The target was large ribosomal subunit protein bL21, from the Terrabacteria group.

Target sequence: MAYAIIETGGKQLRVEPGRFYDVERLPIEPEGTIDLEQVLLVQTDSQVHVGQPYVSGAVVSGTVMEHRRGPKVIVYKMRPKKKTRRKKGHRQELTRIMINEIRLNGESLGG

Starting nanobody, numbered sequentially along the chain: QVQLVESGGGLVQTGGSLRLSCAASGRTDDIYIMGWFRQAPGKEREFVSSINWSSGGTFYANSVKGRFTISRDNAKNTVYLQMNSLKAEDTAVYYCAASRLSKRGGRYVISEFYWGQGTQVTVSS

This is the structural model for those sequences.
Amino acid sequence: MAYAIIETGGKQLRVEPGRFYDVERLPIEPEGTIDLEQVLLVQTDSQVHVGQPYVSGAVVSGTVMEHRRGPKVIVYKMRPKKKTRRKKGHRQELTRIMINEIRLNGESLGG
Amino acid sequence: QVQLVESGGGLVQTGGSLRLSCAASGRTDDIYIMGWFRQAPGKEREFVSSINWSSGGTFYANSVKGRFTISRDNAKNTVYLQMNSLKAEDTAVYYCAASRLSKRGGRYVISEFYWGQGTQVTVSS
């Protein structure tokens, strides 16, 4: 029942152990493990820990599943200004990670 | 530790342009993301833009998209923010931020952000 809010690439994600999420491309092979220290908030069943800005001692642990590209840019959403022609059909590079565990001061809160 | 030094702030009129720079020093061989946040008086610090160091991918807050451009010089460990079409609402202290992706014994760690001291941008009419 624990969750955390992590900061990734200028976005915030609400994460739970056992779920997967897409983050900005990481140079890590699939099955590689990763610890994320940019933890803004940790919620347990009975307590909330709010960072200032980060929760001290909080770590979110995950495993790289795959590297993927996001959906193609939707063309008709892009046209407020004429003559700006930088193109191009770019897809954001992403890495899918499975969240294994949320730890606080060495104690696992889930996973 | 990573040390971050911002420069390029100043006073500019509405519609004008400024270019901010941020040089990273110290432990810079494994930078993951560098970028910019800003904080106006009495408001919370907010995200502006970032660049993924390995992929070159860029990301922008909706409020600056189309007006600001982030870029980098990997050789100098420096990120730039070109700010065009400036508005009064862009007045703030701009902070450079960086995180590292380090490797220890086969485990990867994404660090918390390291922060610069900030550079003031003031947009007047």

All the structures and binding outcomes here came from prediction, and none was measured.

The first round made Y32E/I33W/L101V/R107F. In the binder's CDR1, Tyr32 had hydrogen-bonded to the backbone of target Glu24 and rested on Leu26, while Ile33 grazed Gly9. In CDR3, Leu101 had lain against target Pro27 and Ile28, and Arg107 had formed a salt bridge with Asp35. Compared with the starting design, the mutant showed a large loss of predicted affinity. It could not be placed reliably on the target. Losing an aromatic contact and a charge pair together may have been too much, but no single mutation could be blamed.

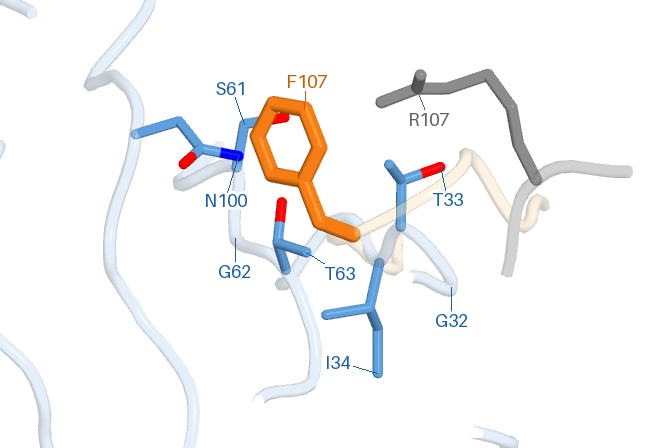
R107F, laid onto the earlier design's pose near target Thr33, Ile34 and Ser61, with the old side chain gray, the new one orange and target residues blue. Only one of the repeated predictions is pictured each time, with dashes for its possible hydrogen bonds; some don't hold up in repeat predictions, and the text doesn't count them.

Next came S54D/S111T. Binder Ser54, in CDR2, had no consistent partner, and Ser111, in CDR3, used its backbone to hydrogen-bond to target Gln38. The predicted outcome was no real change in binding. Asp54 found no partner either, although binder Ser55 settled against target Glu93. Thr111 kept the hydrogen bond, as one would expect of a main-chain interaction. The starting design stayed.

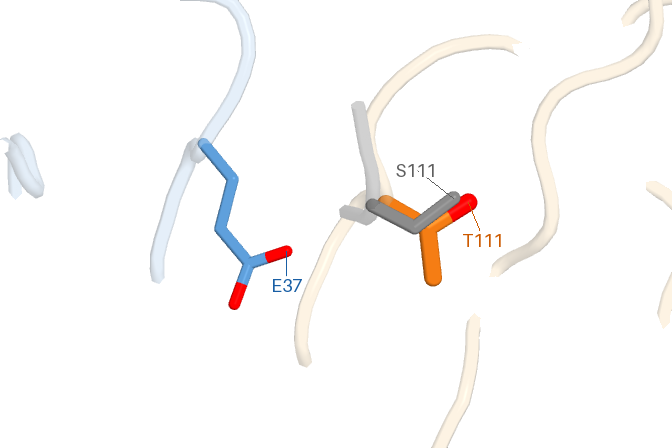
S111T beside target Glu37.

I110L/F113R altered CDR3. Binder Ile110 had sat against target Leu26, Ile34 and Leu36, pairing its backbone with Asp35 and Glu37, and Phe113 had touched Glu7, Gln38 and Tyr54. The mutations were predicted to be favorable for binding. Leu110 kept the backbone pairing and the Leu36 contact, binder Leu101 reached Ile34, and Arg113 formed a salt bridge with Glu7. That charge pair was a plausible source of the gain, though it was not tested alone. This became the best design so far.

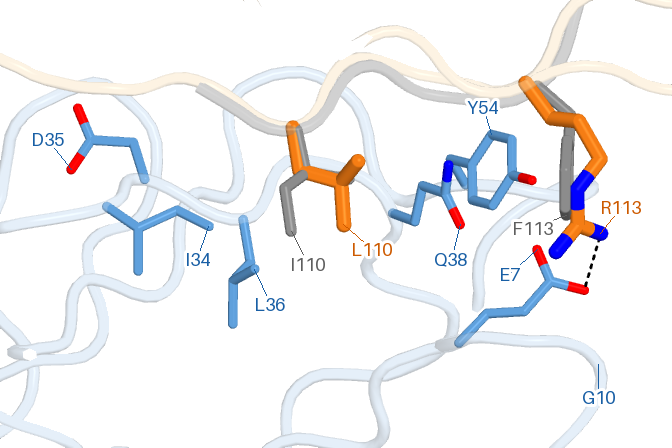
I110L and F113R among target Glu7, Ile34, Leu36, Gln38 and Tyr54.

S54F/S55T changed CDR2, where binder Ser54 still lacked a partner and Ser55 only brushed target Glu93. Computed binding was essentially unaltered. Phe54 lay on target Pro27, and Thr55 met Arg25 and Glu93. These contacts were perhaps too peripheral to add much, and neither mutation was kept.

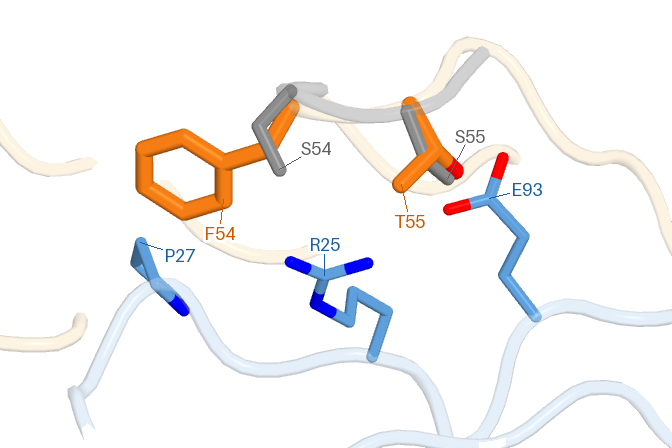
S54F and S55T with target Arg25, Pro27 and Glu93.

Y32N/F59M/R107Y/Y108M touched all three CDRs. Binder Tyr32 had held target Glu24 and Leu26, Phe59 had rested on Glu24 and Gln92, and Arg107 had bonded to Thr33 and Asp35. Tyr108 had covered Ile28 and Ile34 while pairing its backbone with Thr33 and Asp35. Against the best design so far, the predicted result was a large loss, with no dependable docking. Removing the original rings and the Asp35 salt bridge at once probably weakened several parts of the interface.

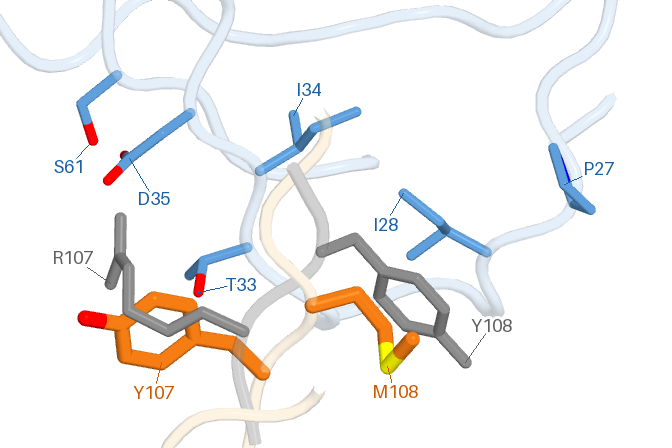
R107Y and Y108M near target Ile28, Thr33, Ile34 and Asp35.

Y108R/R113V replaced the binder's ring on target Ile28 and Ile34 and its salt bridge to Glu7. Once these were made, the binder was expected to grip far more loosely than the best design so far. No credible complex emerged. Arginine would bring a charge to a hydrophobic patch, and valine is short and cannot pair with a carboxylate, so either could have been responsible.

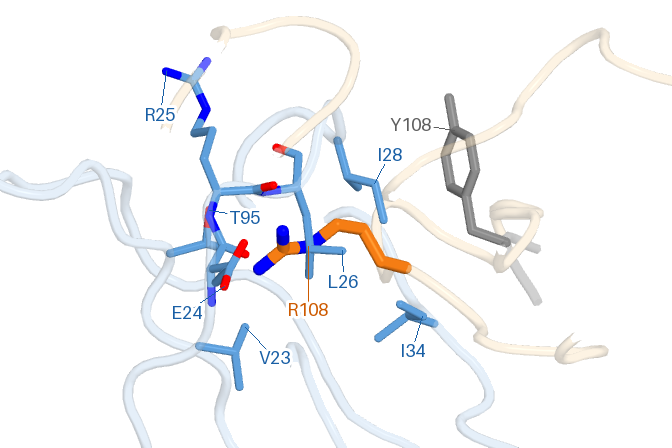
Y108R, laid onto the earlier design's pose, near target Leu26, Ile28 and Ile34.

N52H/S99I exchanged small polar residues. Binder Asn52, in CDR2, had hydrogen-bonded to the backbone of target Arg25, and Ser99, in CDR3, to Gln38. Relative to the best design so far, the mutant showed a steep drop in predicted affinity. Its position on the target was uncertain. Histidine may not have matched the geometry of the asparagine's bond, and isoleucine adds bulk without a hydroxyl.

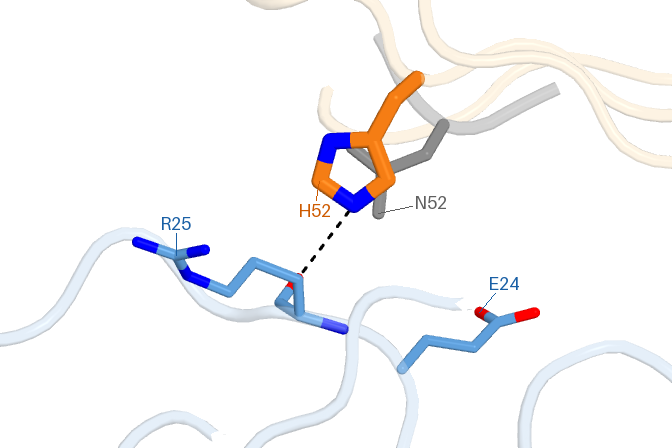
N52H beside target Glu24 and Arg25.

Y108L/L110Q fell in the stretch of CDR3 that paired with the target's strand, where binder Tyr108 covered Ile28 and Ile34 and Leu110 touched Leu36. The outcome was a large predicted loss of binding, and the modelling settled on no trustworthy arrangement. Both new residues could in principle make the same backbone bonds, which suggested that the pairing also needed suitable hydrophobic side chains.

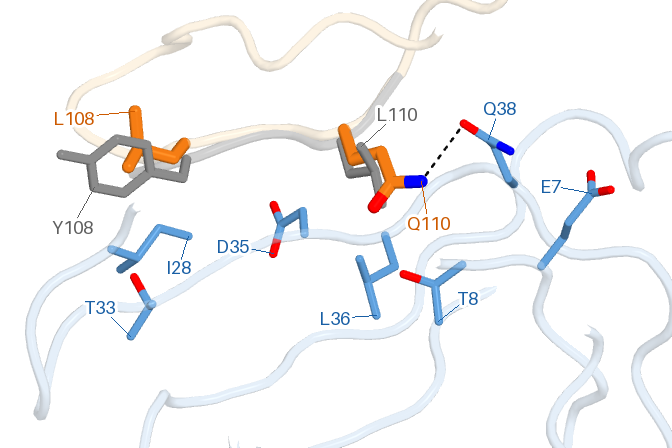
Y108L and L110Q near target Ile28, Asp35, Leu36 and Gln38.

Y32R/S99K put long cations in place of binder Tyr32, which had engaged target Glu24 and Leu26, and Ser99, the partner of Gln38. This was predicted to be strongly unfavorable for binding. There was no reliable structure to inspect, but having acidic target residues nearby was apparently not enough. The ring at 32, the small size at 99, or both may have mattered more.

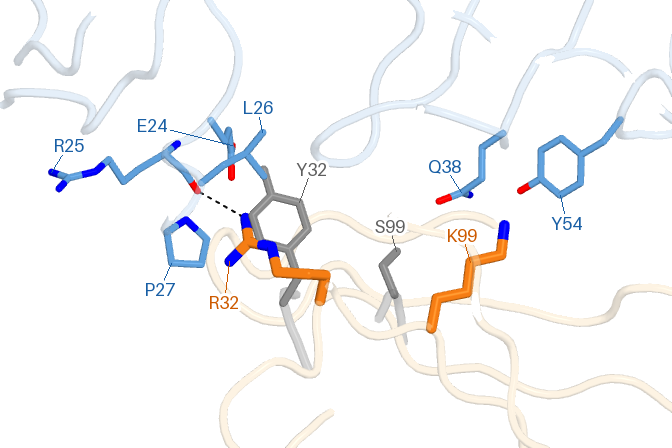
Y32R and S99K near target Glu24, Leu26, Pro27 and Gln38.

F59S/Y108F trimmed the binder's Phe59, which lay on target Glu24 and Gln92, and took the hydroxyl from Tyr108, over Ile28 and Ile34. The computation gave much the same binding. Ser59 scarcely reached its neighbors, whereas Phe108 preserved both the packing and the backbone bonds. The ring at 59 and the hydroxyl at 108 thus seemed dispensable. The pair was not adopted.

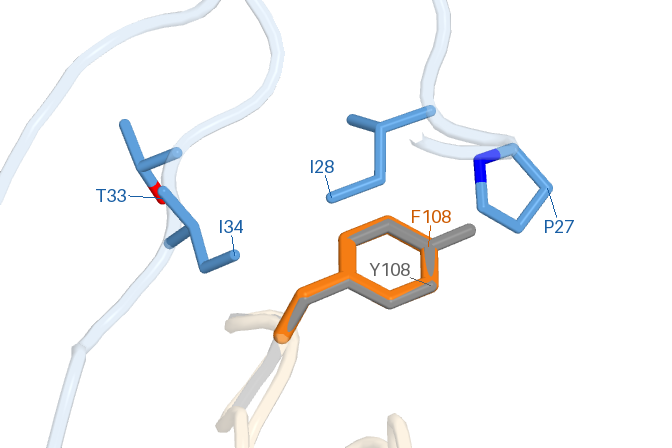
Y108F with target Pro27, Ile28, Thr33 and Ile34.

In S54F/S111T/E112Q/R113Y, binder Ser54 had been free, Ser111 backbone-bonded to target Gln38, Glu112 against target Tyr54, and Arg113 paired with Glu7. Set against the best design so far, the predicted result was a gain. Phe54 lay on Pro27, Thr111 kept its bond, and Tyr113 traded the salt bridge for packing on Glu7 and Gln38. Gln112 retained target Tyr54, touched Glu37 and hydrogen-bonded to its backbone. S54F and S111T had each appeared in neutral rounds, so removing a negative charge beside Glu37 was an attractive, if unproven, explanation. All four were carried forward.

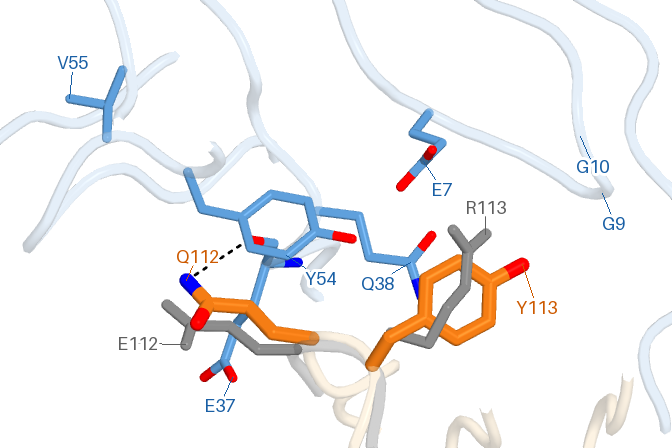
E112Q and R113Y with target Glu7, Glu37, Gln38 and Tyr54.

L101T/Q112L followed. Binder Leu101 had by then been touching target Leu26, Pro27, Ile28 and Ile34, and Gln112 engaged Glu37 and Tyr54. With these mutations, the binder was expected to hold about as tightly as the best design so far. Thr101 kept only Pro27, and binder Tyr113 left Glu7. However, Leu112 lay against Glu37, Gln38 and Tyr54, binder Leu110 reached Ile34, and Arg107 bonded to Thr33 and Ser61. Gains and losses may have cancelled, and the design was left as it was.

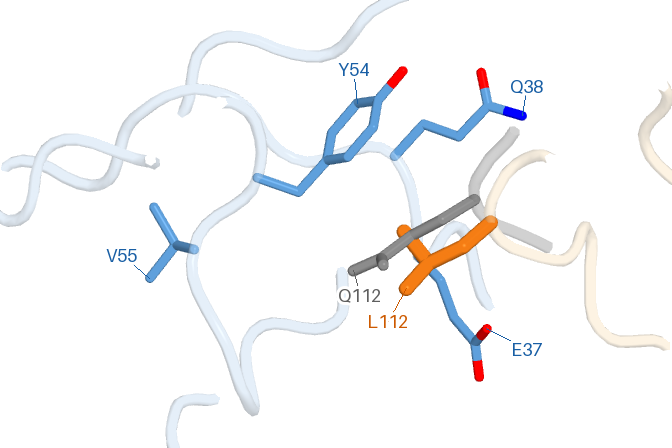
Q112L among target Glu37, Gln38, Tyr54 and Val55.

F54G/S99Y removed the binder's ring from target Pro27 and enlarged Ser99, which was only just in reach of Gln38. Compared with the best design so far, predicted affinity fell sharply, and no convincing complex was found. Earlier designs had managed without a ring at 54, so crowding at 99 was the likelier cause, although glycine could also have loosened CDR2.

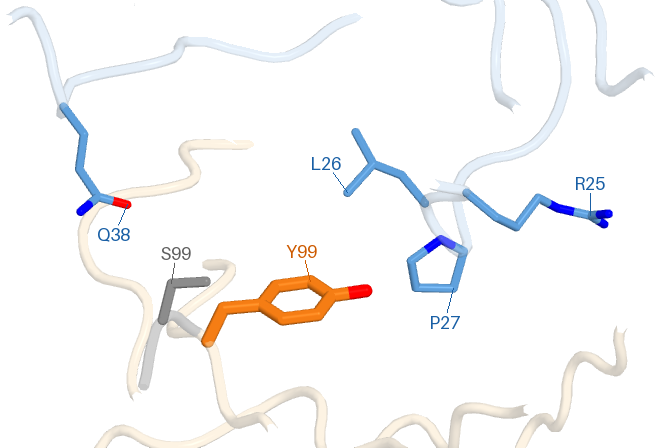
S99Y near target Arg25, Leu26, Pro27 and Gln38.

S102I/K103R changed CDR3 residues that had no lasting contact with the target. The predicted outcome was a gain in binding. Neither new side chain found a steady partner, though binder Arg107 picked up a hydrogen bond to target Thr33. The contacts did not really explain the improvement, which might have come from the loop's conformation. Both mutations were kept.

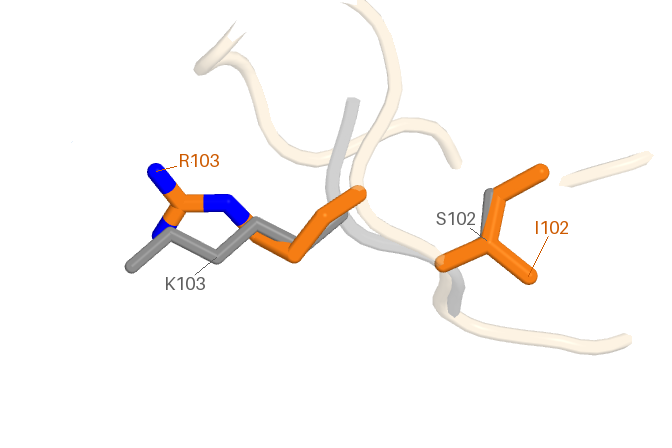
S102I and K103R, with no target residue close enough to be drawn.

F54Y/F59Y added hydroxyls to binder Phe54, which rested on target Arg25 and Pro27, and Phe59, on Glu24 and Gln92. The pair was predicted to be neutral for binding. Binder Tyr54 kept only Pro27, while Tyr59 held its contacts and hydrogen-bonded to Gln92. Such a bond may do little more than replace one to water. The phenylalanines stayed.

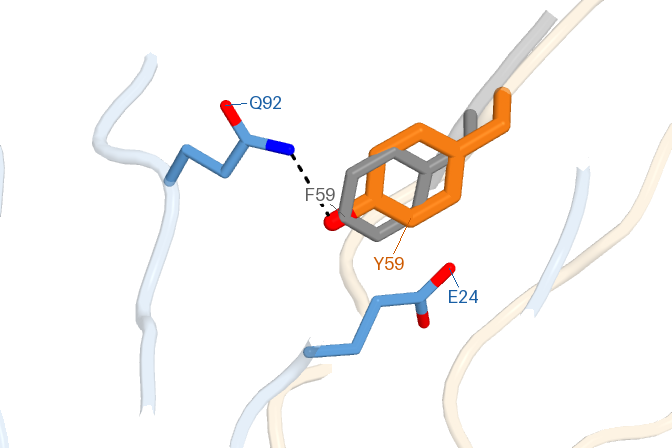
F59Y with target Glu24 and Gln92.

S50Q/Y108F involved binder Ser50, in CDR2, which skimmed target Glu24, and Tyr108, on Ile28 and Ile34. Computed binding was about unchanged. Phe108 again behaved like tyrosine. Gln50 reached target Gly9, but binder Phe59 moved from Glu24 and Gln92 to Lys11, and Asn52 lost a hydrogen bond to Glu24. CDR2 seemed merely to have exchanged contacts, and the mutations were set aside.

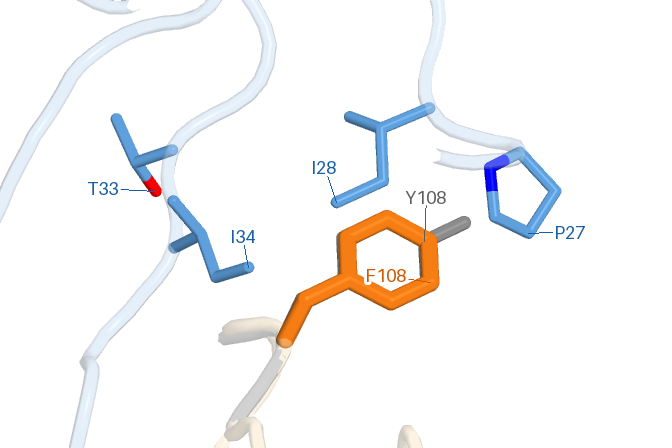
Y108F beside target Pro27, Ile28, Thr33 and Ile34.

I33E/Y113R replaced binder Ile33, lightly touching target Gly9 and Glu24, and Tyr113, which lay on Glu7 and Gln38 and bonded to the backbone of Gly9. With the best design so far as the reference, the predicted result was a gain. Arg113 restored the Glu7 salt bridge and both touched and hydrogen-bonded to target Tyr54. Glu33 sat near the like-charged Glu24, ordinarily a liability, yet binder Tyr32 and Asn52 gained packing there. Binder Leu101 lost Ile34, and Arg107 lost Thr33. Arginine offered the readier explanation, but the mutations were not separated, and both were kept.

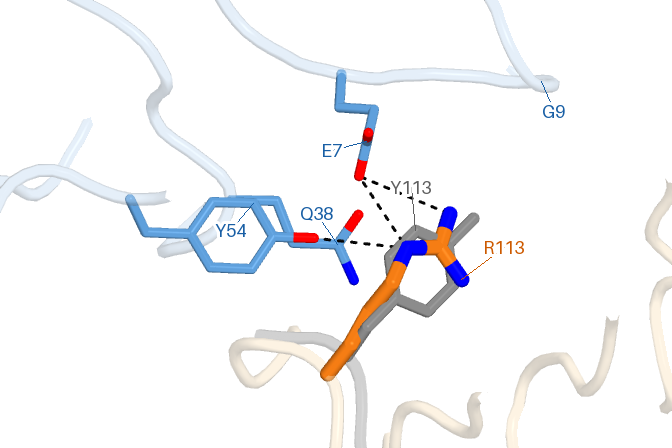
Y113R with target Glu7, Gly9, Gln38 and Tyr54.

That design was the best overall, with a confidently modelled interface and far stronger predicted binding than the start. It carried I33E/S54F/S102I/K103R/I110L/S111T/E112Q/F113R.

Final sequence: QVQLVESGGGLVQTGGSLRLSCAASGRTDDIYEMGWFRQAPGKEREFVSSINWFSGGTFYANSVKGRFTISRDNAKNTVYLQMNSLKAEDTAVYYCAASRLIRRGGRYVLTQRYWGQGTQVTVSS

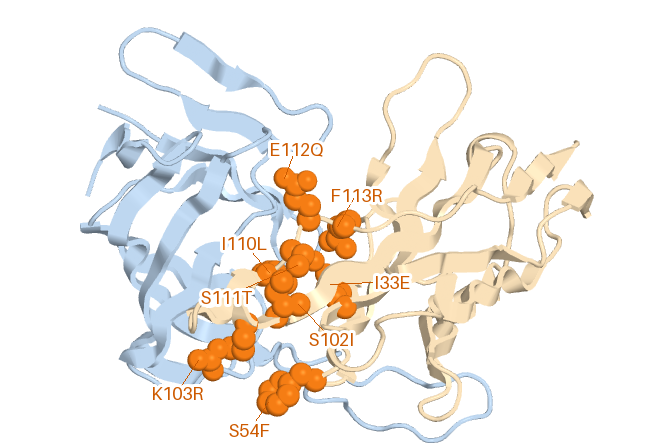
The whole final complex, with the target pale blue, the binder pale orange and side chains that differ from the start as orange spheres.

The predictions favored a binder whose CDR3 paired its backbone with the target around Asp35 to Gln38. That pairing was supported by an aromatic ring, tyrosine or phenylalanine, at binder position 108 over target Ile28 and Ile34, and an aliphatic residue at 110 on Leu36. Arginines suited the surrounding acids, with binder Arg107 on Asp35, Arg104 on Glu37 and Arg113 on Glu7, although an aromatic also served at 113. An uncharged residue seemed preferable at 112, beside Glu37. Along target Glu24 to Pro27, the favored designs kept binder Tyr32 and Asn52 for backbone hydrogen bonds, while binder positions 54, 59 and 111 were more forgiving.

The predictions argued against losing the rings at 32 or 108, removing the charge at 107, making 110 polar or enlarging Ser99. Each warning came from mutations made in combination, so it is firmest for 32, 99 and 108, where several different replacements all accompanied large predicted losses.